# Minibinder variants against the transcriptional regulator KmtR

The target was KmtR, an HTH-type transcriptional regulator from Actinomycetes.

Target sequence: MSTPYEGRIPATPERLAAAAGTFDLLSVPGRLHLVWLLAGGESDVTTLSERTGASIPATSQQLAKLRAAGVVSSRREGRRQLYRVDDPHIVTLVQAMFEHIAADGTIALDPDERRPPRRPRFQSAG

Starting binder sequence: PPLTYDDRIRIFKRVAREYGISDDFAQIYGEDPISAFASDDDDEEEVRALARSFLEEALREDRR

Predicted structure:
């Protein structure tokens, strides 16, 4: 039976490459963690290092990779750089994944075995 | 005369090349170590040492 997906956005080679690049960027747990922390507010490398447990140099390098990819930006405040997430769609993507994954890492097989969806969903039924 | 910010970034890039890092990425990466952790009166060798410590530690922890 037809679904809303029959008018789906075309999977052009360019769109596929860009999307795959984003997933590759986020496939490193340290970078994923940084994006999630920055979704909660601007922060500098020292604070992010403390929250993730990674060294300041490693945290700085991961932030540079996120910045080079356009996922985060920074602004100077005195001697420190304050990082922020530029693309809210990335935050939405990560949030959707976390809502499907239990705290122990188990992937939920049925949405009804998790918290109710935050908004109603409609699907075509035949 | 004291090194300018741009001098320090240039030094960072030069050191970064020894680790196989492109100038473009080193420009981005060097902003934190140079802005936040270099002293205003650091000479070239001190800036090189700072750069090496950042690059070696980062590469040790992140190889992907």
């Amino acid at each position: 039976m037809s679904t809303p997906y029959e008018g789906r956005i075309p999977a052009t080679p360019e769109r596929l490459a860009a999307a795959a690049g984003t997933f590759d960027l986020l496939s490193v747990p340290g970078r994923l963690h940084l994006v999630w922390l920055l979704a909660g507010g601007e922060s500098d490398v020292t604070t992010l290092s403390e929250r993730t447990g990674a060294s300041i140099p490693a945290t700085s390098q991961q932030l540079a990779k996120l910045r080079a990819a356009g996922v985060v930006s920074s602004r100077r405040e005195g001697r420190r750089q304050l990082y922020r997430v530029d693309d809210p769609h990335i935050v939405t993507l990560v949030q959707a994944m976390f809502e499907h994954i239990a705290a122990d890492g188990t992937i939920a097989l049925d949405p009804d075995e998790r918290r109710p969806p935050r908004r109603p969903r409609f699907q075509s039924a035949g | 005369p004291p090194l300018t910010y741009d001098d320090r970034i240039r030094i960072f890039k030069r050191v970064a090349r020894e680790y196989g890092i492109s100038d473009d990425f080193a420009q981005i990466y060097g902003e934190d170590p140079i802005s936040a952790f270099a002293s205003d009166d650091d000479d070239e060798e001190e800036v090189r040492a700072l750069a090496r410590s950042f690059l070696e530690e980062a590469l040790r922890e992140d190889r992907r």

All structures and binding effects described here were computed, and none was measured.

## Binder helices 2 and 3

The first variant combined F25W and E61A, and it came out far behind the starting design in the prediction. In helix 2, binder F25 had rested against target Q61, A64, K65 and A68. In helix 3, binder E61 had hydrogen-bonded to target S55 and touched target A58. The variant could not be placed reliably on the target. Tryptophan may have been too bulky, or the lost hydrogen bonding may have mattered, but the effects could not be separated.

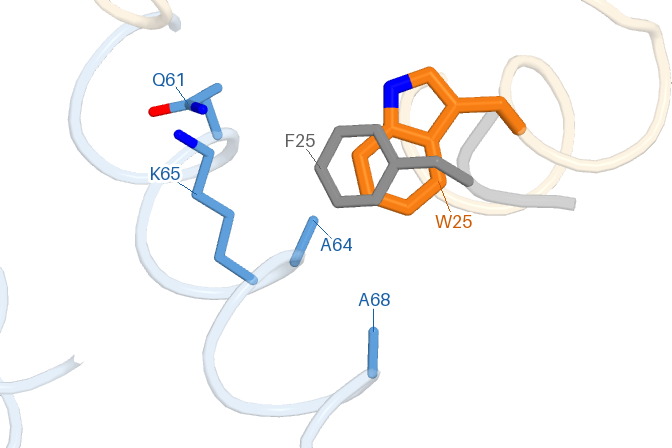
F25W beside target Q61, A64, K65 and A68, with the old side chain in gray, the new one in orange and target residues in blue. Throughout, dashed lines are the polar contacts of just the one model drawn; a bond that most other predictions lack is treated as absent in the text.

Y29F, in helix 2, was predicted to stabilize the complex and became the incumbent, the best design so far and the base for further substitutions. The tyrosine had packed against target S60, Q61 and A64 and hydrogen-bonded to the backbone of target P57. Phenylalanine gave up that bond and kept the packing. The ring was probably the useful part, since a partly buried hydroxyl does not always repay the cost of leaving water.

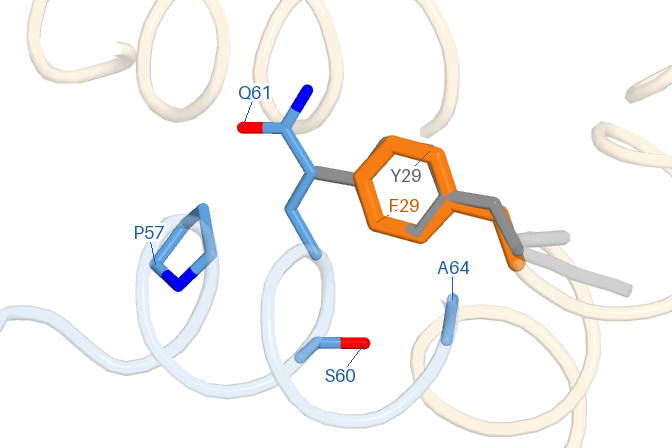
Y29F with target P57, S60, Q61 and A64.

Together, D32V and A58L were expected to reduce affinity sharply. Binder D32, in helix 2, had hydrogen-bonded to target S60 and Y83 while lying against target V45. Binder A58, in helix 3, had sat against target P57 and Q61. No dependable bound structure emerged. Valine cannot make the aspartate's hydrogen bonds and leucine needs more room than alanine, so either could have been responsible.

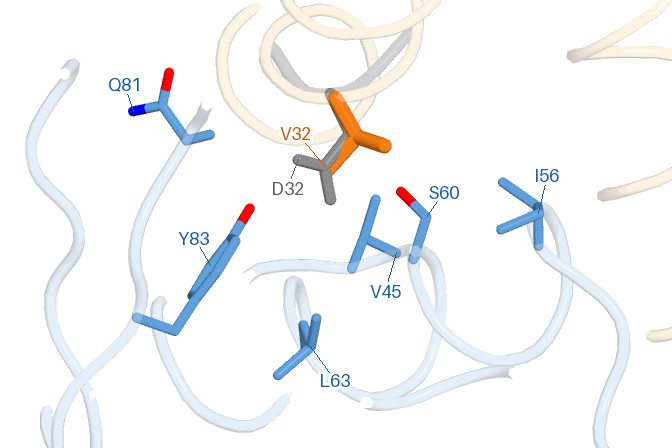
D32V with target V45, I56, S60, L63, Q81 and Y83.

## The loop after helix 2 and the first two helices

A38R came out behind the incumbent in the prediction. Binder A38, in the loop after helix 2, had hydrogen-bonded through its backbone to target R79. The arginine instead brought a positive charge close to R79. Binder S35 also lost its hydrogen bond to target Q81, while binder E57 gained contact with target S55. Repulsion may have unsettled the loop in this particular design.

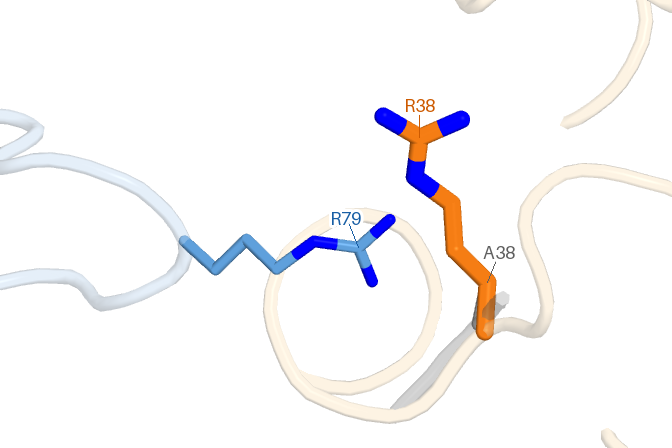
A38R with target R79.

R8E was predicted to destabilize the complex severely. Binder R8, in helix 1, had made no lasting contact with the target, yet the glutamate variant had no trustworthy binding position. The contacts did not explain this result.

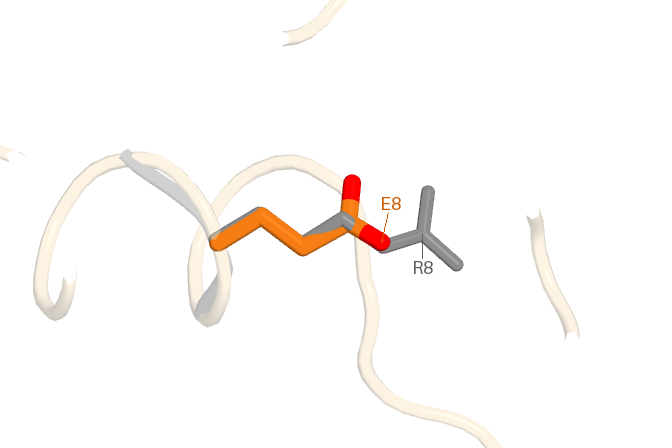
R8E, with the variant laid onto the earlier design's pose and no target residue near enough to draw.

The pair D23E and F29E fell far behind in the prediction. Both positions lay in helix 2, where binder D23 had no regular target partner and binder F29 covered target S60, Q61 and A64. How the variant would bind was left uncertain. Replacing a packed ring with a charged group seemed the likelier cause, although this variant could not exclude an effect of D23E.

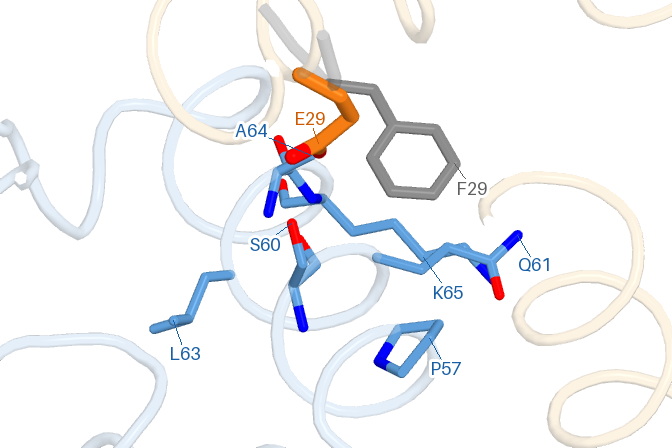
F29E, with the variant laid onto the earlier design's pose, among target P57, S60, Q61, L63, A64 and K65.

A large loss of affinity was expected from E31K. Binder E31, in helix 2, had formed a salt bridge with target R67 and leaned on target Q81. With lysine, the model found no convincing arrangement of the two proteins. Reversing the charge would remove the salt bridge and could add repulsion from R67, a plausible reason for the loss.

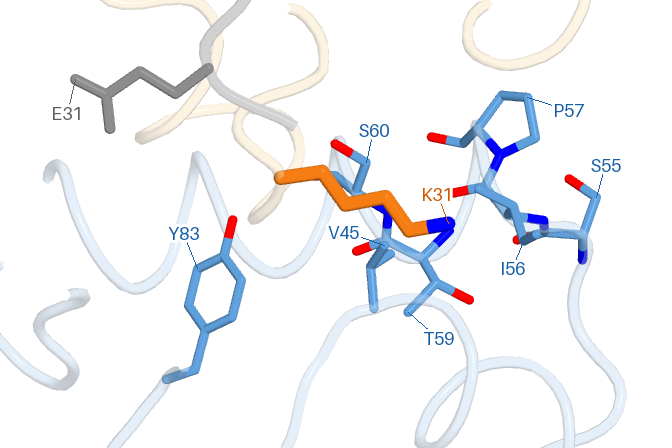
E31K, with the variant laid onto the earlier design's pose, and target V45, S55, I56, P57, T59, S60 and Y83.

Y19L, too, was predicted to destabilize the complex greatly. Binder Y19, in helix 1, had not consistently touched the target, so no lost contact accounted for the uncertain placement of the leucine variant. The tyrosine may have supported the binder's own fold.

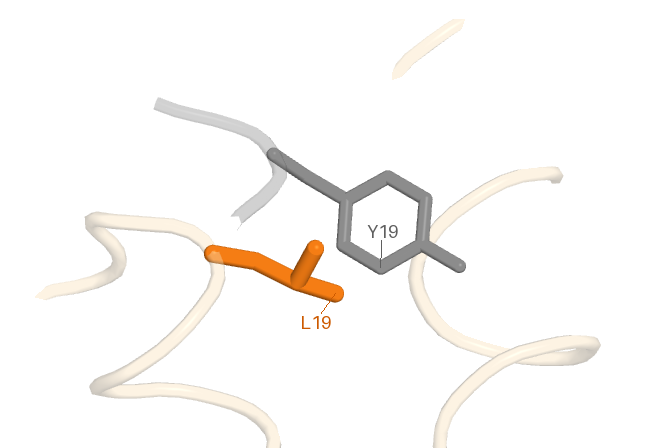
Y19L, with no target residue close enough to draw.

## Helix 2 from position 29 to 35

P33F with S35T came out far ahead in the prediction, and this variant became the incumbent, carrying both substitutions alongside Y29F. Binder P33 had only grazed target S60, and F33 had no persistent target contact. Binder S35 had hydrogen-bonded to target Q81. T35 bonded to the backbone of that residue and also packed against target D44, V45 and R80.

Other contacts shifted as well. Binder Y5 met target R79, binder A36 met target I56, and binder E57 hydrogen-bonded to target S55. Binder F25 left target K65, binder I28 left target A68, and binder A36 lost a backbone hydrogen bond with target R79. Threonine's extra methyl group may have improved the fit, while replacing proline may have let helix 2 settle differently. Neither substitution was tested alone, so the credit belonged to the pair.

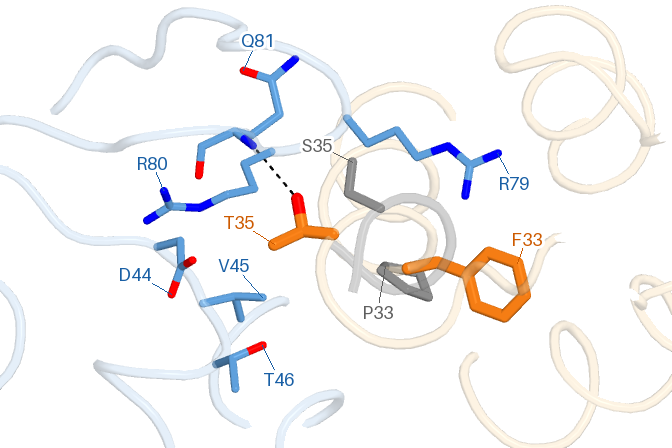
S35T and P33F, with the old binder laid onto the new pose, and target D44, V45, T46, R79, R80 and Q81.

On its own, F29E was expected to reduce affinity heavily against the new incumbent. The phenylalanine had packed against target S60, Q61 and A64, which the glutamate only skimmed. New contacts elsewhere did not compensate: binder F25 and R63 reached target K65, and binder R64 formed a salt bridge with target D24. With the substitution isolated, the result suggested that this patch needed a broad, nonpolar face to cover it.

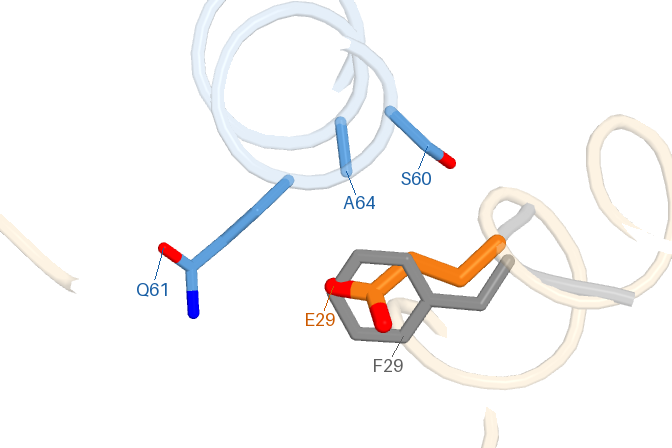
F29E with target S60, Q61 and A64.

## Around target R79 and the edges of the interface

Combining R8E and D40E left predicted affinity about the same, and the incumbent stayed. In the incumbent, binder R8 lay near the like charge of target R79, while binder D40, in the loop, formed a salt bridge with it. In the variant, E8 made that bridge and E40 had no stable contact. Binder R64 also paired with target D24. One bridge to R79 may simply have replaced another. The severe loss computed earlier for R8E did not recur, so its effect seemed to depend on the surrounding sequence.

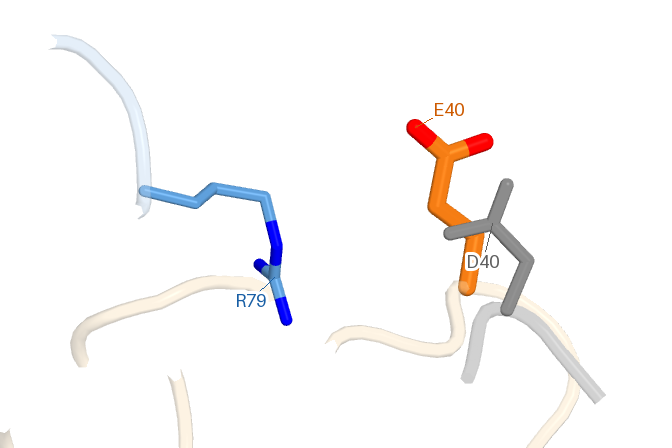
D40E with target R79.

The variant carrying F29E and A38R was predicted to destabilize the complex substantially. Binder E29 again made only glancing contact with target S60, Q61 and A64, and binder R38 lost the packing that alanine had made against target R79. Binder F37 came away from target I56, while binder F25 gained target K65 and binder E57 packed against target S55. F29E alone had already produced a large predicted loss, so A38R was not needed to explain this one.

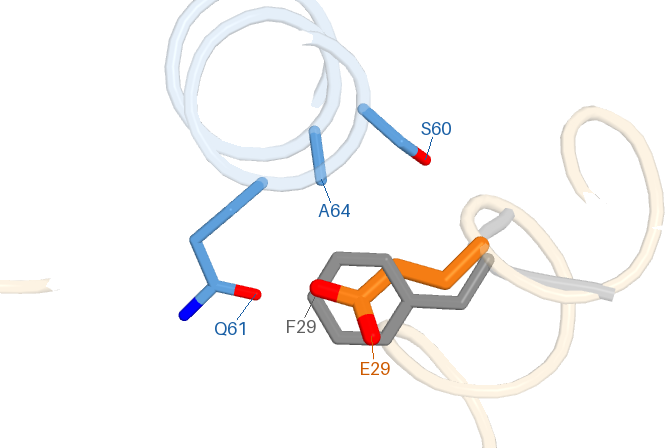
F29E in the double variant, with target S60, Q61 and A64.

D24E came out level with the incumbent in the prediction and was not kept. Binder D24, in helix 2, had no steady partner on the target, and the longer glutamate just brushed target A68. Keeping the charge and adding so little contact was consistent with a tolerant position at the edge.

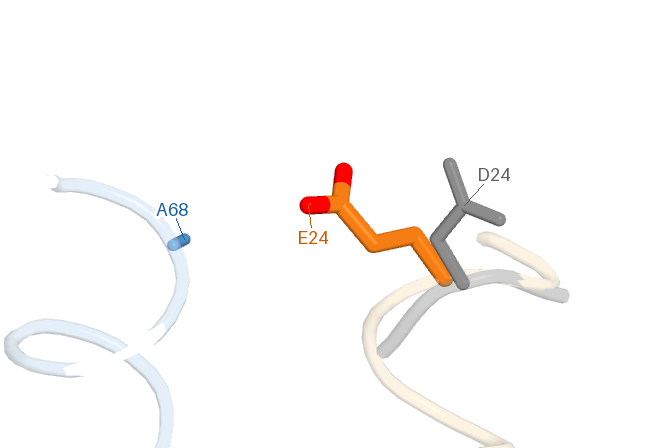
D24E with target A68.

No clear change in affinity was expected when D24E was paired with A38R, and neither was carried forward. Binder E24 again brushed target A68, while binder R38 gave up alanine's packing on target R79. Contacts from binder F37 to target I56 and from binder R64 to target V28 also disappeared. This time the arginine did not sit persistently near R79, which may explain why the earlier penalty for A38R was absent.

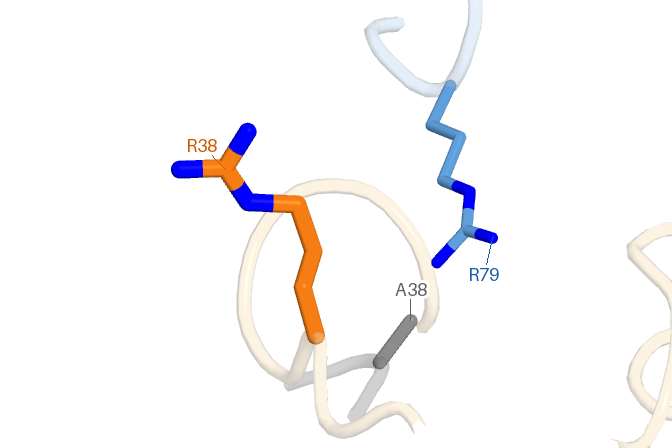
A38R in the variant that also carried D24E, with target R79.

E31F plus A38I finished far behind the incumbent in the prediction. Binder F31 kept contact with target Q81 and reached target R76, but could not form the glutamate's salt bridge with target R67. Binder I38 lost alanine's contact with target R79. Binder Y5 also left target R76, and binder D32 gained a hydrogen bond to target Q81. The missing salt bridge was a reasonable suspect, given the result for E31K, but a contribution from A38I could not be ruled out.

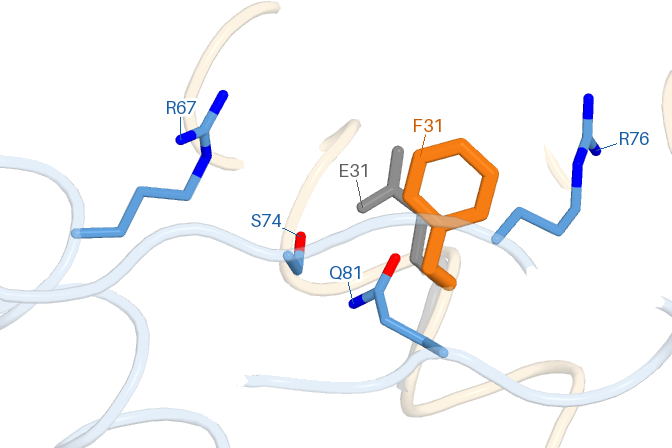
E31F with target R67, S74, R76 and Q81.

I9L and D24E together were predicted to leave the stability of the complex essentially unchanged, and the incumbent remained. Neither isoleucine nor leucine at binder position 9, in helix 1, engaged the target steadily. Binder E24 once more grazed target A68, and binder R64 lost its contact with target V28. Both substitutions preserved side-chain character outside the main contact area, which probably made them easy to accommodate.

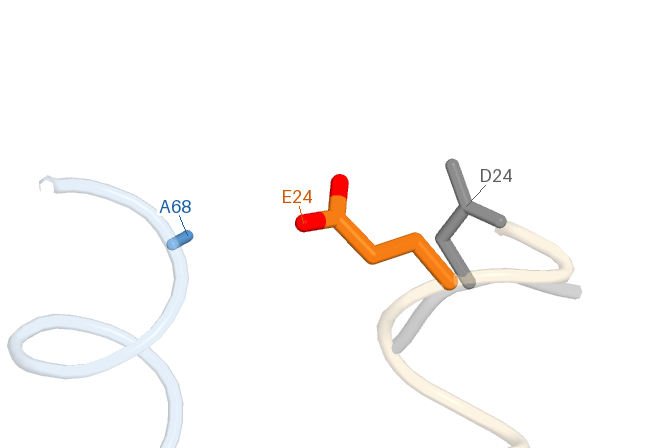
D24E in the variant that also carried I9L, with target A68.

D41E had no appreciable effect on expected affinity and was not adopted. Neither the aspartate nor the glutamate at this binder loop position held a contact with the target, so the extra length apparently had nothing to act on.

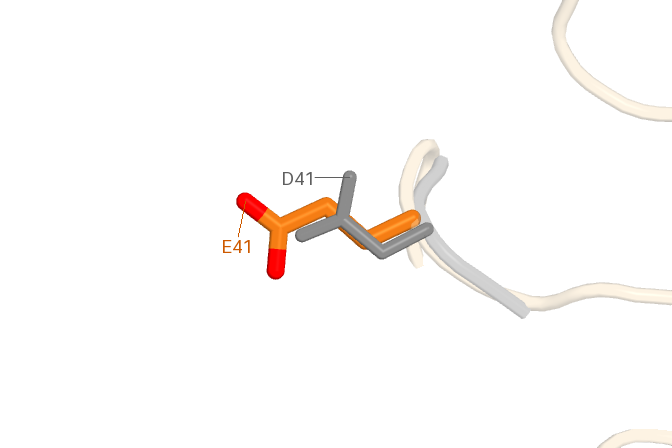
D41E, with no target residue within drawing range.

## The whole interface

The best design overall carried Y29F, P33F and S35T. It came out far ahead of the starting design in the prediction, with a confidently modelled interface.

Final binder sequence: PPLTYDDRIRIFKRVAREYGISDDFAQIFGEDFITAFASDDDDEEEVRALARSFLEEALREDRR

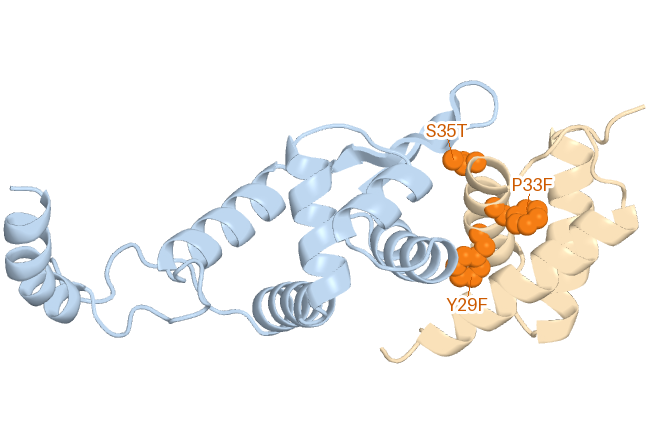
The final complex, with the target in pale blue, the binder in pale orange and the side chains that differ from the start as orange spheres.

The predictions favored a binder whose second helix laid nonpolar side chains along the target's helical surface. Binder F29 covered target S60, Q61 and A64, where phenylalanine did better than tyrosine and far better than glutamate. Binder F25 and I28 extended the packing over target A64, R67 and A68, although neither was tested alone.

Polar contacts bordered this patch. The predictions favored an acid at binder position 31, opposite target R67. Binder D32 hydrogen-bonded to target S60 and Y83 and was replaced only in a double variant that fared far worse. Threonine at binder position 35, packed against target D44, V45 and R80, was favored together with phenylalanine at 33. Target R79 took a salt bridge from binder D40 or, in one comparable variant, binder E8. Helix 3 and the binder's tail added contacts with target S55, P57, Q61 and K65.

The clearest substitutions to avoid, according to the predictions, were glutamate at binder position 29, lysine at 31 and leucine at 19, even though Y19 had no steady target contact. Arginine at binder position 38 and glutamate at 8 were risky, with effects that depended on the rest of the sequence. Conservative substitutions at binder positions 9, 24 and 41 were tolerated but brought no predicted gain.